The target was a DUF2853 family protein, and the binder was an antibody Fv made of a heavy and a light variable domain.

Target sequence: MGKRDDLIAQYADDLRNKCGMEPDMALLEKVTKGCGPAIYNRDASTVAGSDTAELETIKKNFLMKKLGLADSESLMGGIQSVIETYGRSERNKYRAVVYYMLTKHFGKESVYG

Starting design: VH: QVQLQESGPGLVKPSETLSLTCTVSGFSISTRNFHWVRQAPGKGLEWLGVINPKIRTNYNTPFTSRLTISVDTSKNQFSLKLSSVTAADTAVYYCARFPTRDSDHWGQGTLVTVSS VL: EIVLTQSPDFQSVTPKEKVTITCRASQSVLSLLHWYQQKPDQSPKLLIKHASTLVSGIPSRFSGSGSGTDFTLTINSLEAEDAATYYCQQYYNLPATFGQGTKLEIK

The predicted pose of the binder on its target:
Amino acid sequence: MGKRDDLIAQYADDLRNKCGMEPDMALLEKVTKGCGPAIYNRDASTVAGSDTAELETIKKNFLMKKLGLADSESLMGGIQSVIETYGRSERNKYRAVVYYMLTKHFGKESVYG
Amino acid sequence: QVQLQESGPGLVKPSETLSLTCTVSGFSISTRNFHWVRQAPGKGLEWLGVINPKIRTNYNTPFTSRLTISVDTSKNQFSLKLSSVTAADTAVYYCARFPTRDSDHWGQGTLVTVSS
Amino acid sequence: EIVLTQSPDFQSVTPKEKVTITCRASQSVLSLLHWYQQKPDQSPKLLIKHASTLVSGIPSRFSGSGSGTDFTLTINSLEAEDAATYYCQQYYNLPATFGQGTKLEIK
């Protein structure tokens, strides 16, 4: 049993039970791997939806750099849409789940092959 | 304490519609996926379908033309309708929540017999 | 659809012996594989979730192992009350699927 497999199971549960989505598990695995070792750290593995500095970091480092999206107002709009879907009151918004939903939102699945 | 309870007629005539309700207590059906599973006498477990918190459904392929799963959030219930039944649809029907981080929950099951 | 094949289909066993039941998936399900016990006229009872996590209240003689395609349920010292049918289940993808079952009987 691998720690990453346990986390992917938790992420699939959140997508199904909190986000109303049936995950593409192959994509979820690739997105999770792409988050790197931060997934094993409690603070680094979650996203604070009210923390504007953290959301700006997601825009720059994930949407622009990793997904290759040009800067525009739609990037923060997509982040806010994903946060709303997860539930603004949800205390444990996992980074991998947020990144998975952003990848689907912007149609950038091909970045992960 | 979380409980799931199936209810509905135990006898259905061929060609008619099998209709069951699962009543959930102990938490809101708006927070989890809920499933229907059946088991024909002496046979294994067969997944029928799921309804999720966003009121979207997925059905097992053999049942897509005959199966409807729906929800009544005001009653904290979800339901199964299986149309055009035959003797092959005789089974114990379970409503269930599958294991994730949380533990699972299953109803006690209700036998539905399809017979003239 | 992911097919789960259990082995053996049936086993007659002596109390206090170790019992091993296997489940093979037709493709990787990571660790998203669960084990249930079912006695006659009862609902399935979860024993092991996510391949190896023992459910609270289940005796420690039950254990699970494996990942990917090959999984094992072990009963380390069989008790008479363990006579039942055992099923593996995956919920990696829809449709969720179950193995065909393994019936354990006491000699």

The site was a largely helical surface running from I8 to E29 of the target. It offered charged and polar side chains, including D13, D14, R16, N17 and E29, nonpolar patches at I8, A9 and M25, and a short loop carrying G20 and E22. Antibody residues are marked heavy or light here, and residues with neither label belong to the target. Numbering is sequential along each chain and follows no antibody scheme. All structures and effects on binding were predicted by computer, and none was measured.

The first round tried heavy N33G in CDR-H1, where the asparagine lay against R16 and made a backbone hydrogen bond to N17. Predicted binding was essentially unchanged, and the starting design remained the parent, the best design so far and the basis for the next substitution. Glycine kept the backbone bond but gave up the R16 contact. Heavy K54 left C19 and G20, while heavy N52 and light Y91 gained hydrogen bonds to E22, so losses and gains may have balanced.

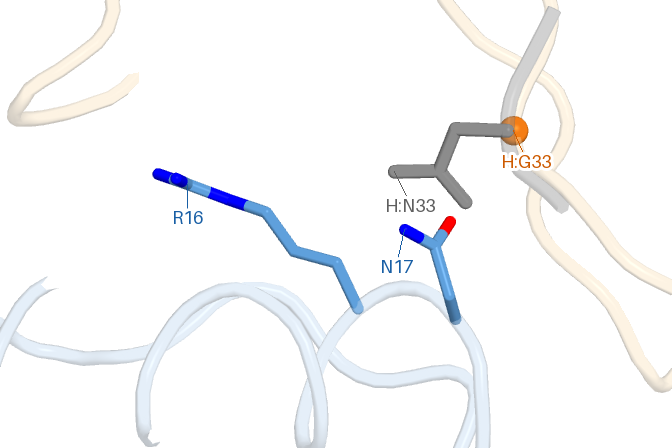
Heavy N33G beside target R16 and N17, with the old side chain in gray, the new one in orange and target residues in blue. The close-ups each come from a single predicted structure, whose polar contacts are dashed; the discussion ignores those that don't recur across predictions.

Next came light Y92D in CDR-L3. This tyrosine rested on M25, hydrogen-bonded to E29 and held R16 through a backbone bond. The variant ranked far below the parent, and it could not be placed reliably on the target. Aspartate probably failed to cover M25 and brought a negative charge near the acidic E29.

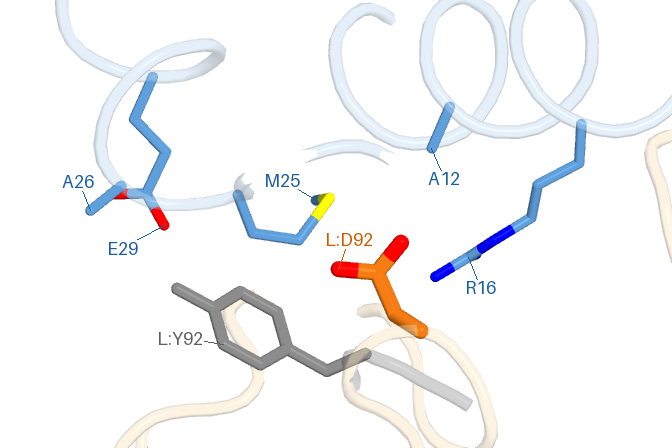
Light Y92D laid onto the parent's pose, with target A12, R16, M25, A26 and E29.

Light Y91A changed the neighboring tyrosine, which leaned on R16 and also formed a backbone hydrogen bond to it. Predicted binding fell sharply, and no dependable binding arrangement emerged. Alanine has the same backbone groups, so the loss suggested that the ring itself mattered, perhaps as a surface for the arginine to lie against.

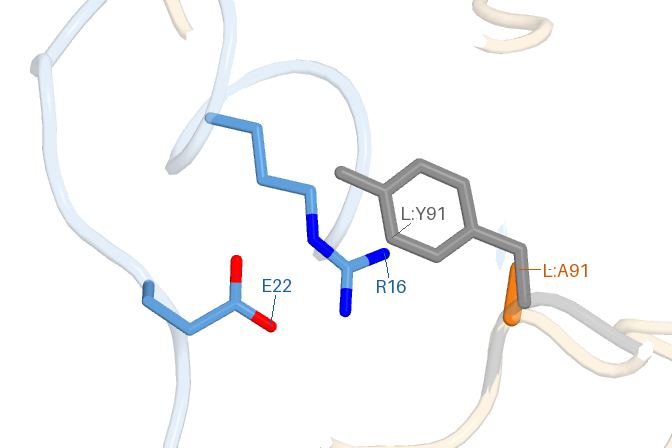
Light Y91A with target R16 and E22.

In CDR-L2, light S52M replaced a serine that only grazed M1, the target's first residue. The design ranked about level with the parent and was not kept. Methionine made fuller contact with M1, but chain ends are often mobile, and covering one may have been worth little.

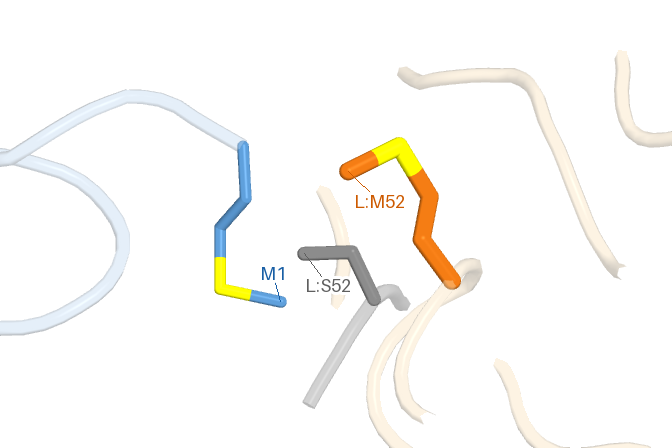
Light S52M next to target M1.

Round five tested heavy R32Q, at a CDR-H1 arginine that sat against N17. Predicted binding stayed much the same, and the parent was retained. Glutamine hardly reached N17, and heavy N33 lost its backbone bond to that residue, which implied that neither contact was essential in this parent.

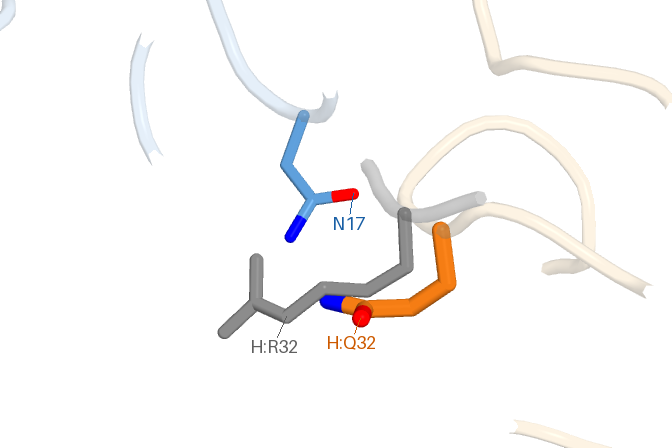
Heavy R32Q and target N17.

Light L30H altered a CDR-L1 leucine nestled against I8 and E29. It reduced predicted binding. Histidine formed a hydrogen bond to E29, but the leucine's packing disappeared, as did the bond from light Y92 to E29. These losses apparently outweighed both the histidine's bond and a new one from light Y91 to E22.

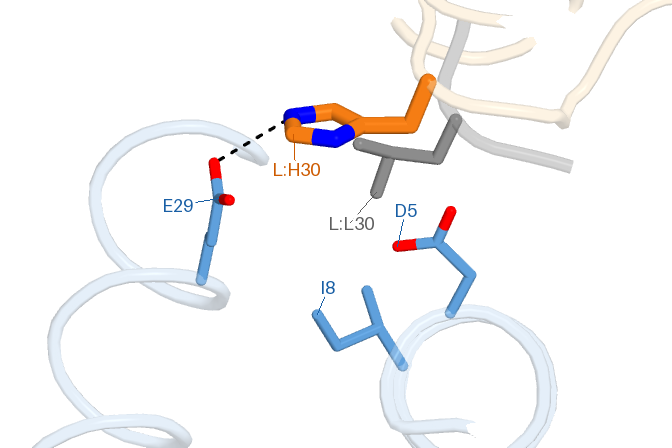
Light L30H among target D5, I8 and E29.

Heavy N33Y put a large ring in place of the asparagine that contacted R16 and N17. The ranking hardly moved, so asparagine stayed. Tyrosine still met R16 and traded the N17 bond for hydrogen bonds to E22 and to the backbone of M21 and E22. With both glycine and tyrosine tolerated, this position seemed insensitive to size.

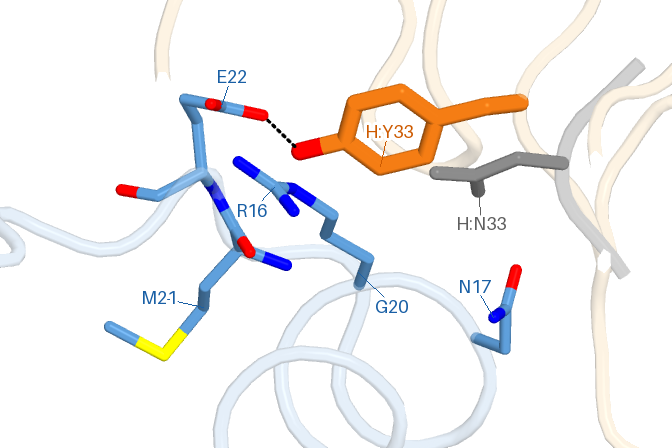
Heavy N33Y with target R16, N17, G20, M21 and E22.

The eighth round made light L94N in CDR-L3, where leucine lay alongside E22. This left predicted binding about where it was, and the substitution was set aside. Asparagine preserved the contact and added a hydrogen bond to E22, while heavy N33 settled against N17. The new bond may simply have replaced ones that both partners could make with water.

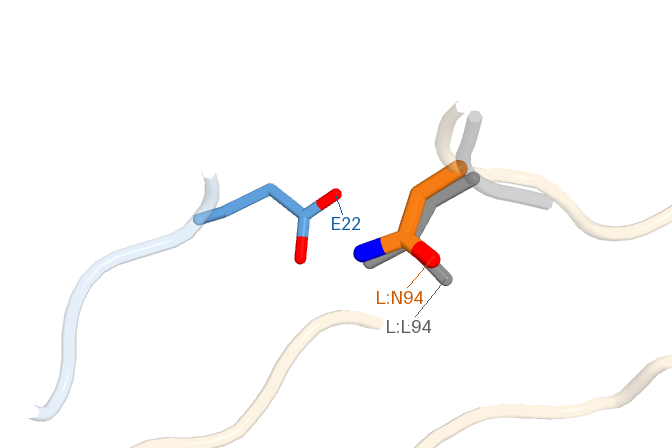
Light L94N beside target E22.

Heavy R101I changed a CDR-H3 arginine that touched Q10 and formed a salt bridge with D14, while lying near the positively charged K18. The variant ranked roughly equal to the parent, which kept its arginine. Isoleucine retained only the Q10 contact. Removing an attraction and a repulsion together plausibly had little net effect.

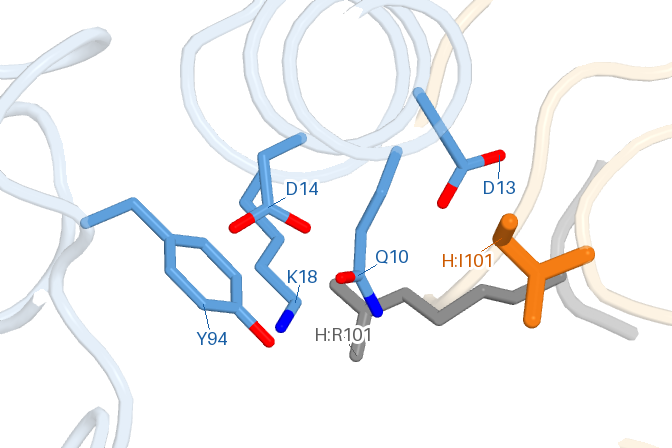
Heavy R101I with target Q10, D13, D14, K18 and Y94.

Light L30Y exchanged the leucine on I8 and E29 for tyrosine. Predicted binding was greatly reduced, and the modelled complex was too uncertain for its contacts to be read. A long, rigid ring with a polar tip may not have fitted the space that leucine occupied.

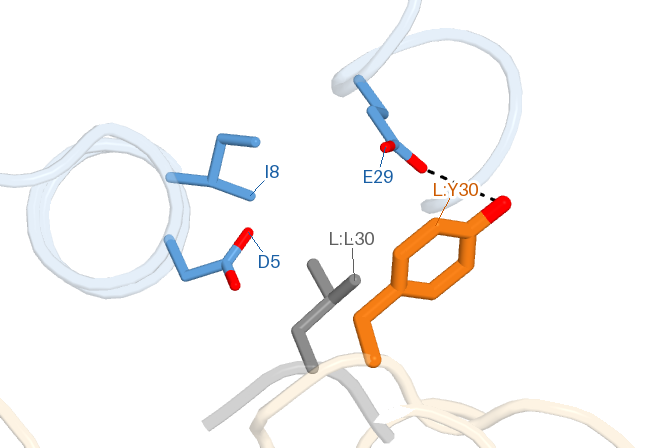
Light L30Y near target D5, I8 and E29.

Round eleven introduced heavy P53L in CDR-H2, where proline rested against N17. Predicted binding improved, and this design became the parent. Leucine kept the N17 contact and extended to G20. Elsewhere, light Y91 gained a hydrogen bond to E22, while heavy N33 lost its backbone bond to N17, heavy T100 eased away from D13 and heavy R101 left Q10. Glycine leaves the target's backbone exposed at G20, and leucine probably helped by covering it, although freeing the antibody loop from proline's constraint could also have contributed.

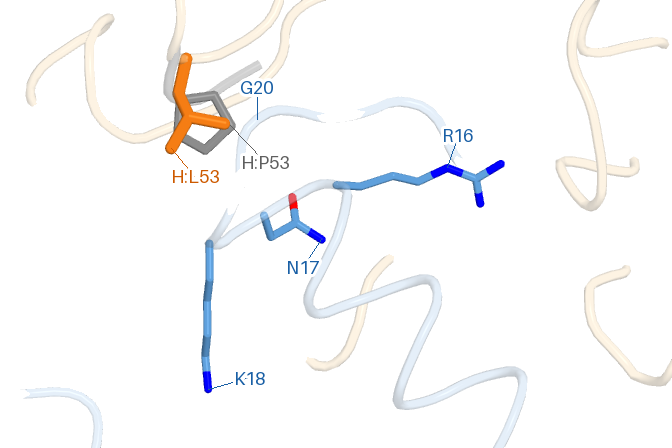
Heavy P53L with target R16, N17, K18 and G20.

Heavy T100G followed, removing a CDR-H3 side chain that now only brushed D13 and N17. The variant ranked higher and was carried forward with heavy P53L. Glycine itself made equally faint contact, but its neighbor, heavy R101, gave up a salt bridge it had formed with D13. That arginine now lay along K18, paired with E90 and hydrogen-bonded to the backbone of N92. The likely explanation was that glycine gave the loop the room or flexibility to reach another part of the target.

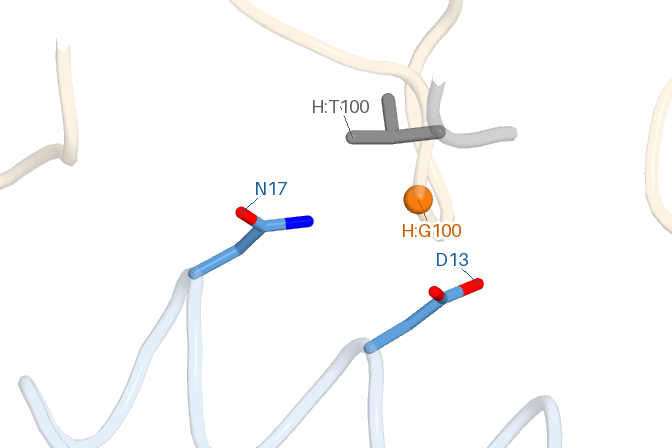
Heavy T100G near target D13 and N17.

On this parent, light Y91D replaced the tyrosine that lay against R16, bonded to it through the backbone and hydrogen-bonded to E22. Predicted binding was reduced. Of those contacts only the backbone bond survived, and light L32 also lost touch with A12. The aspartate sat close to the target's D13, so charge repulsion may have been a cost along with the missing ring.

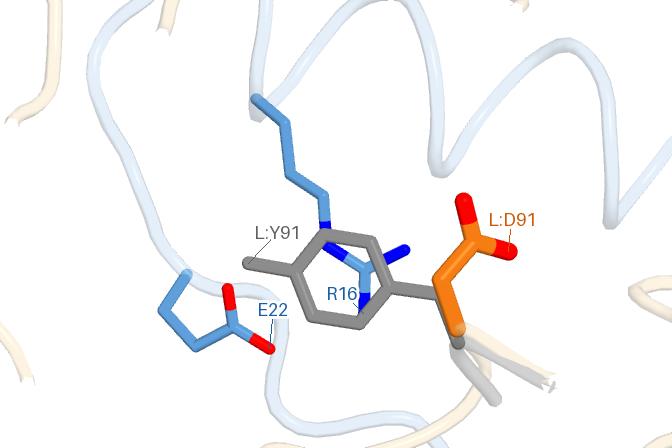
Light Y91D shown with target R16 and E22.

Heavy F34W enlarged a CDR-H1 residue that had no consistent contact with the target. It ranked above the parent and took its place, with both earlier gains included. Tryptophan made no lasting contact either, but heavy R32 and heavy N33 gained hydrogen bonds to N17, and light H50 came against Q10. The effect was presumably indirect, with the larger ring adjusting how the nearby loops sat.

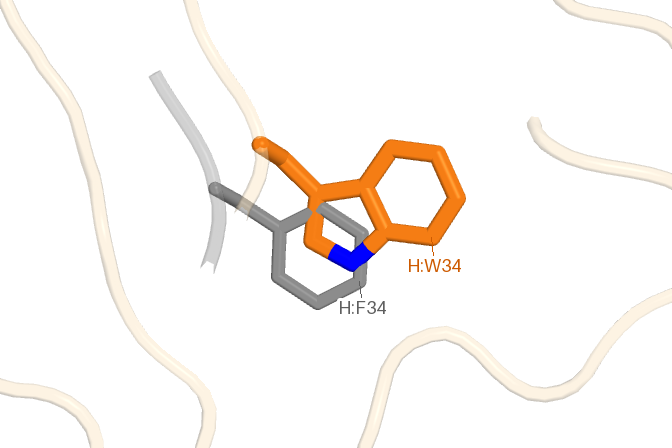
Heavy F34W, with no target residue close enough to be drawn.

In round fifteen, light Y91E was tried at the tyrosine that still supported R16 by packing and by its backbone bond. The design ranked much lower. Glutamate kept the bond and lost the packing, and heavy R32 no longer hydrogen-bonded to N17. The results for alanine, aspartate and glutamate together pointed to a need for the ring, which an opposite charge for R16 could not replace. The contacts did not clearly explain why glutamate cost more than aspartate, and the two were tested on different parents.

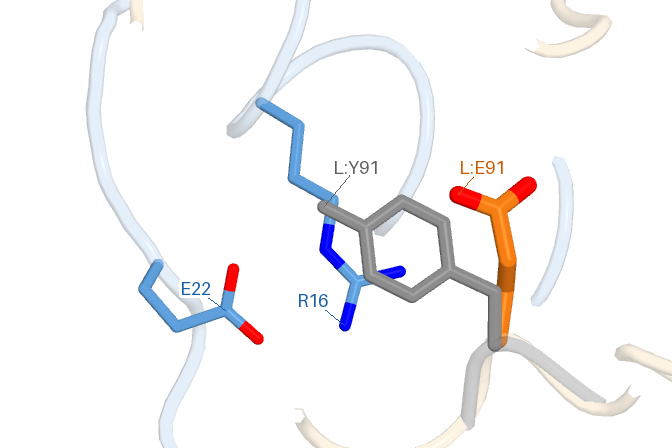
Light Y91E alongside target R16 and E22.

Light L30F substituted phenylalanine for the leucine, which by then touched D5, I8 and E29. Predicted binding declined, and leucine was retained. The ring met the same residues, so the contacts alone did not account for the drop. Since histidine, tyrosine and phenylalanine all ranked lower, this spot probably suited a branched aliphatic shape better than a flat ring.

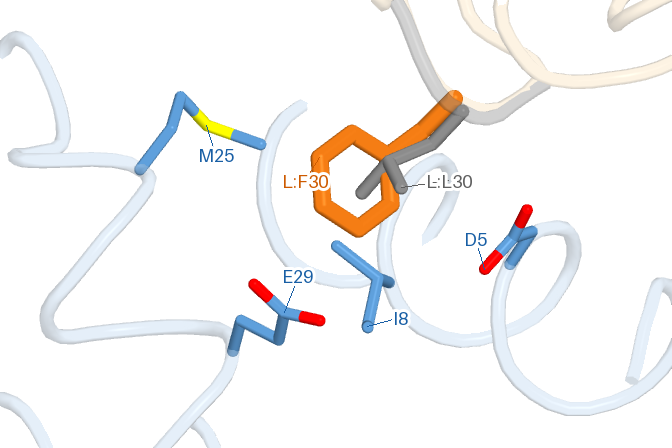
Light L30F among target D5, I8, M25 and E29.

The best design overall carried heavy F34W/P53L/T100G with an unaltered light chain. It ranked far higher than the starting design, and its interface was predicted with confidence.

Final design: VH: QVQLQESGPGLVKPSETLSLTCTVSGFSISTRNWHWVRQAPGKGLEWLGVINLKIRTNYNTPFTSRLTISVDTSKNQFSLKLSSVTAADTAVYYCARFPGRDSDHWGQGTLVTVSS VL: EIVLTQSPDFQSVTPKEKVTITCRASQSVLSLLHWYQQKPDQSPKLLIKHASTLVSGIPSRFSGSGSGTDFTLTINSLEAEDAATYYCQQYYNLPATFGQGTKLEIK

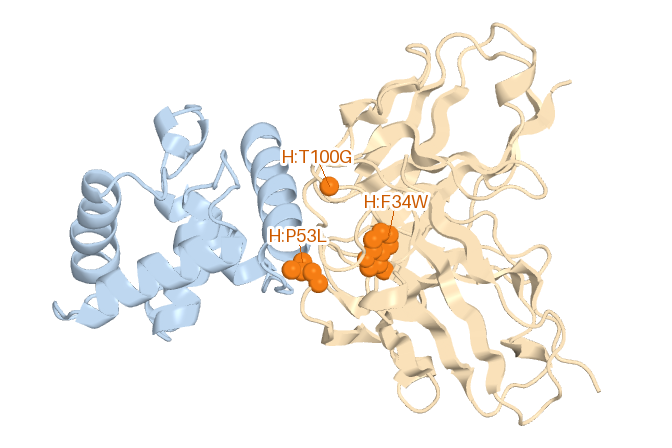
The whole final complex, with the target in pale blue, the binder in pale orange and the side chains that differ from the start as orange spheres.

Against this target, the predictions favored a light chain anchored by tyrosines: light Y91 against R16, and light Y92 over M25 with a hydrogen bond to E29, both also holding R16 through backbone bonds. Beside them, light position 30 was best served by leucine against D5, I8 and E29. Light S31, light H50 and the framework residue light S67 added hydrogen bonds to D6, D13 and D5 respectively, though these positions were never varied.

In the heavy chain, predicted binding benefited from leucine at position 53 to cover K18 and G20, glycine at 100, and tryptophan at 34, next to the residues that bonded to N17. Heavy R101 ended up bridging D14 and E90 and contacting K18, N92 and Y94, but its value in that arrangement was not tested directly. The predictions argued against small or acidic replacements for the two light-chain tyrosines, and against aromatic rings at light position 30. Extra contacts with M1 or E22, made from light positions 52 and 94 or heavy position 33, brought no clear predicted gain.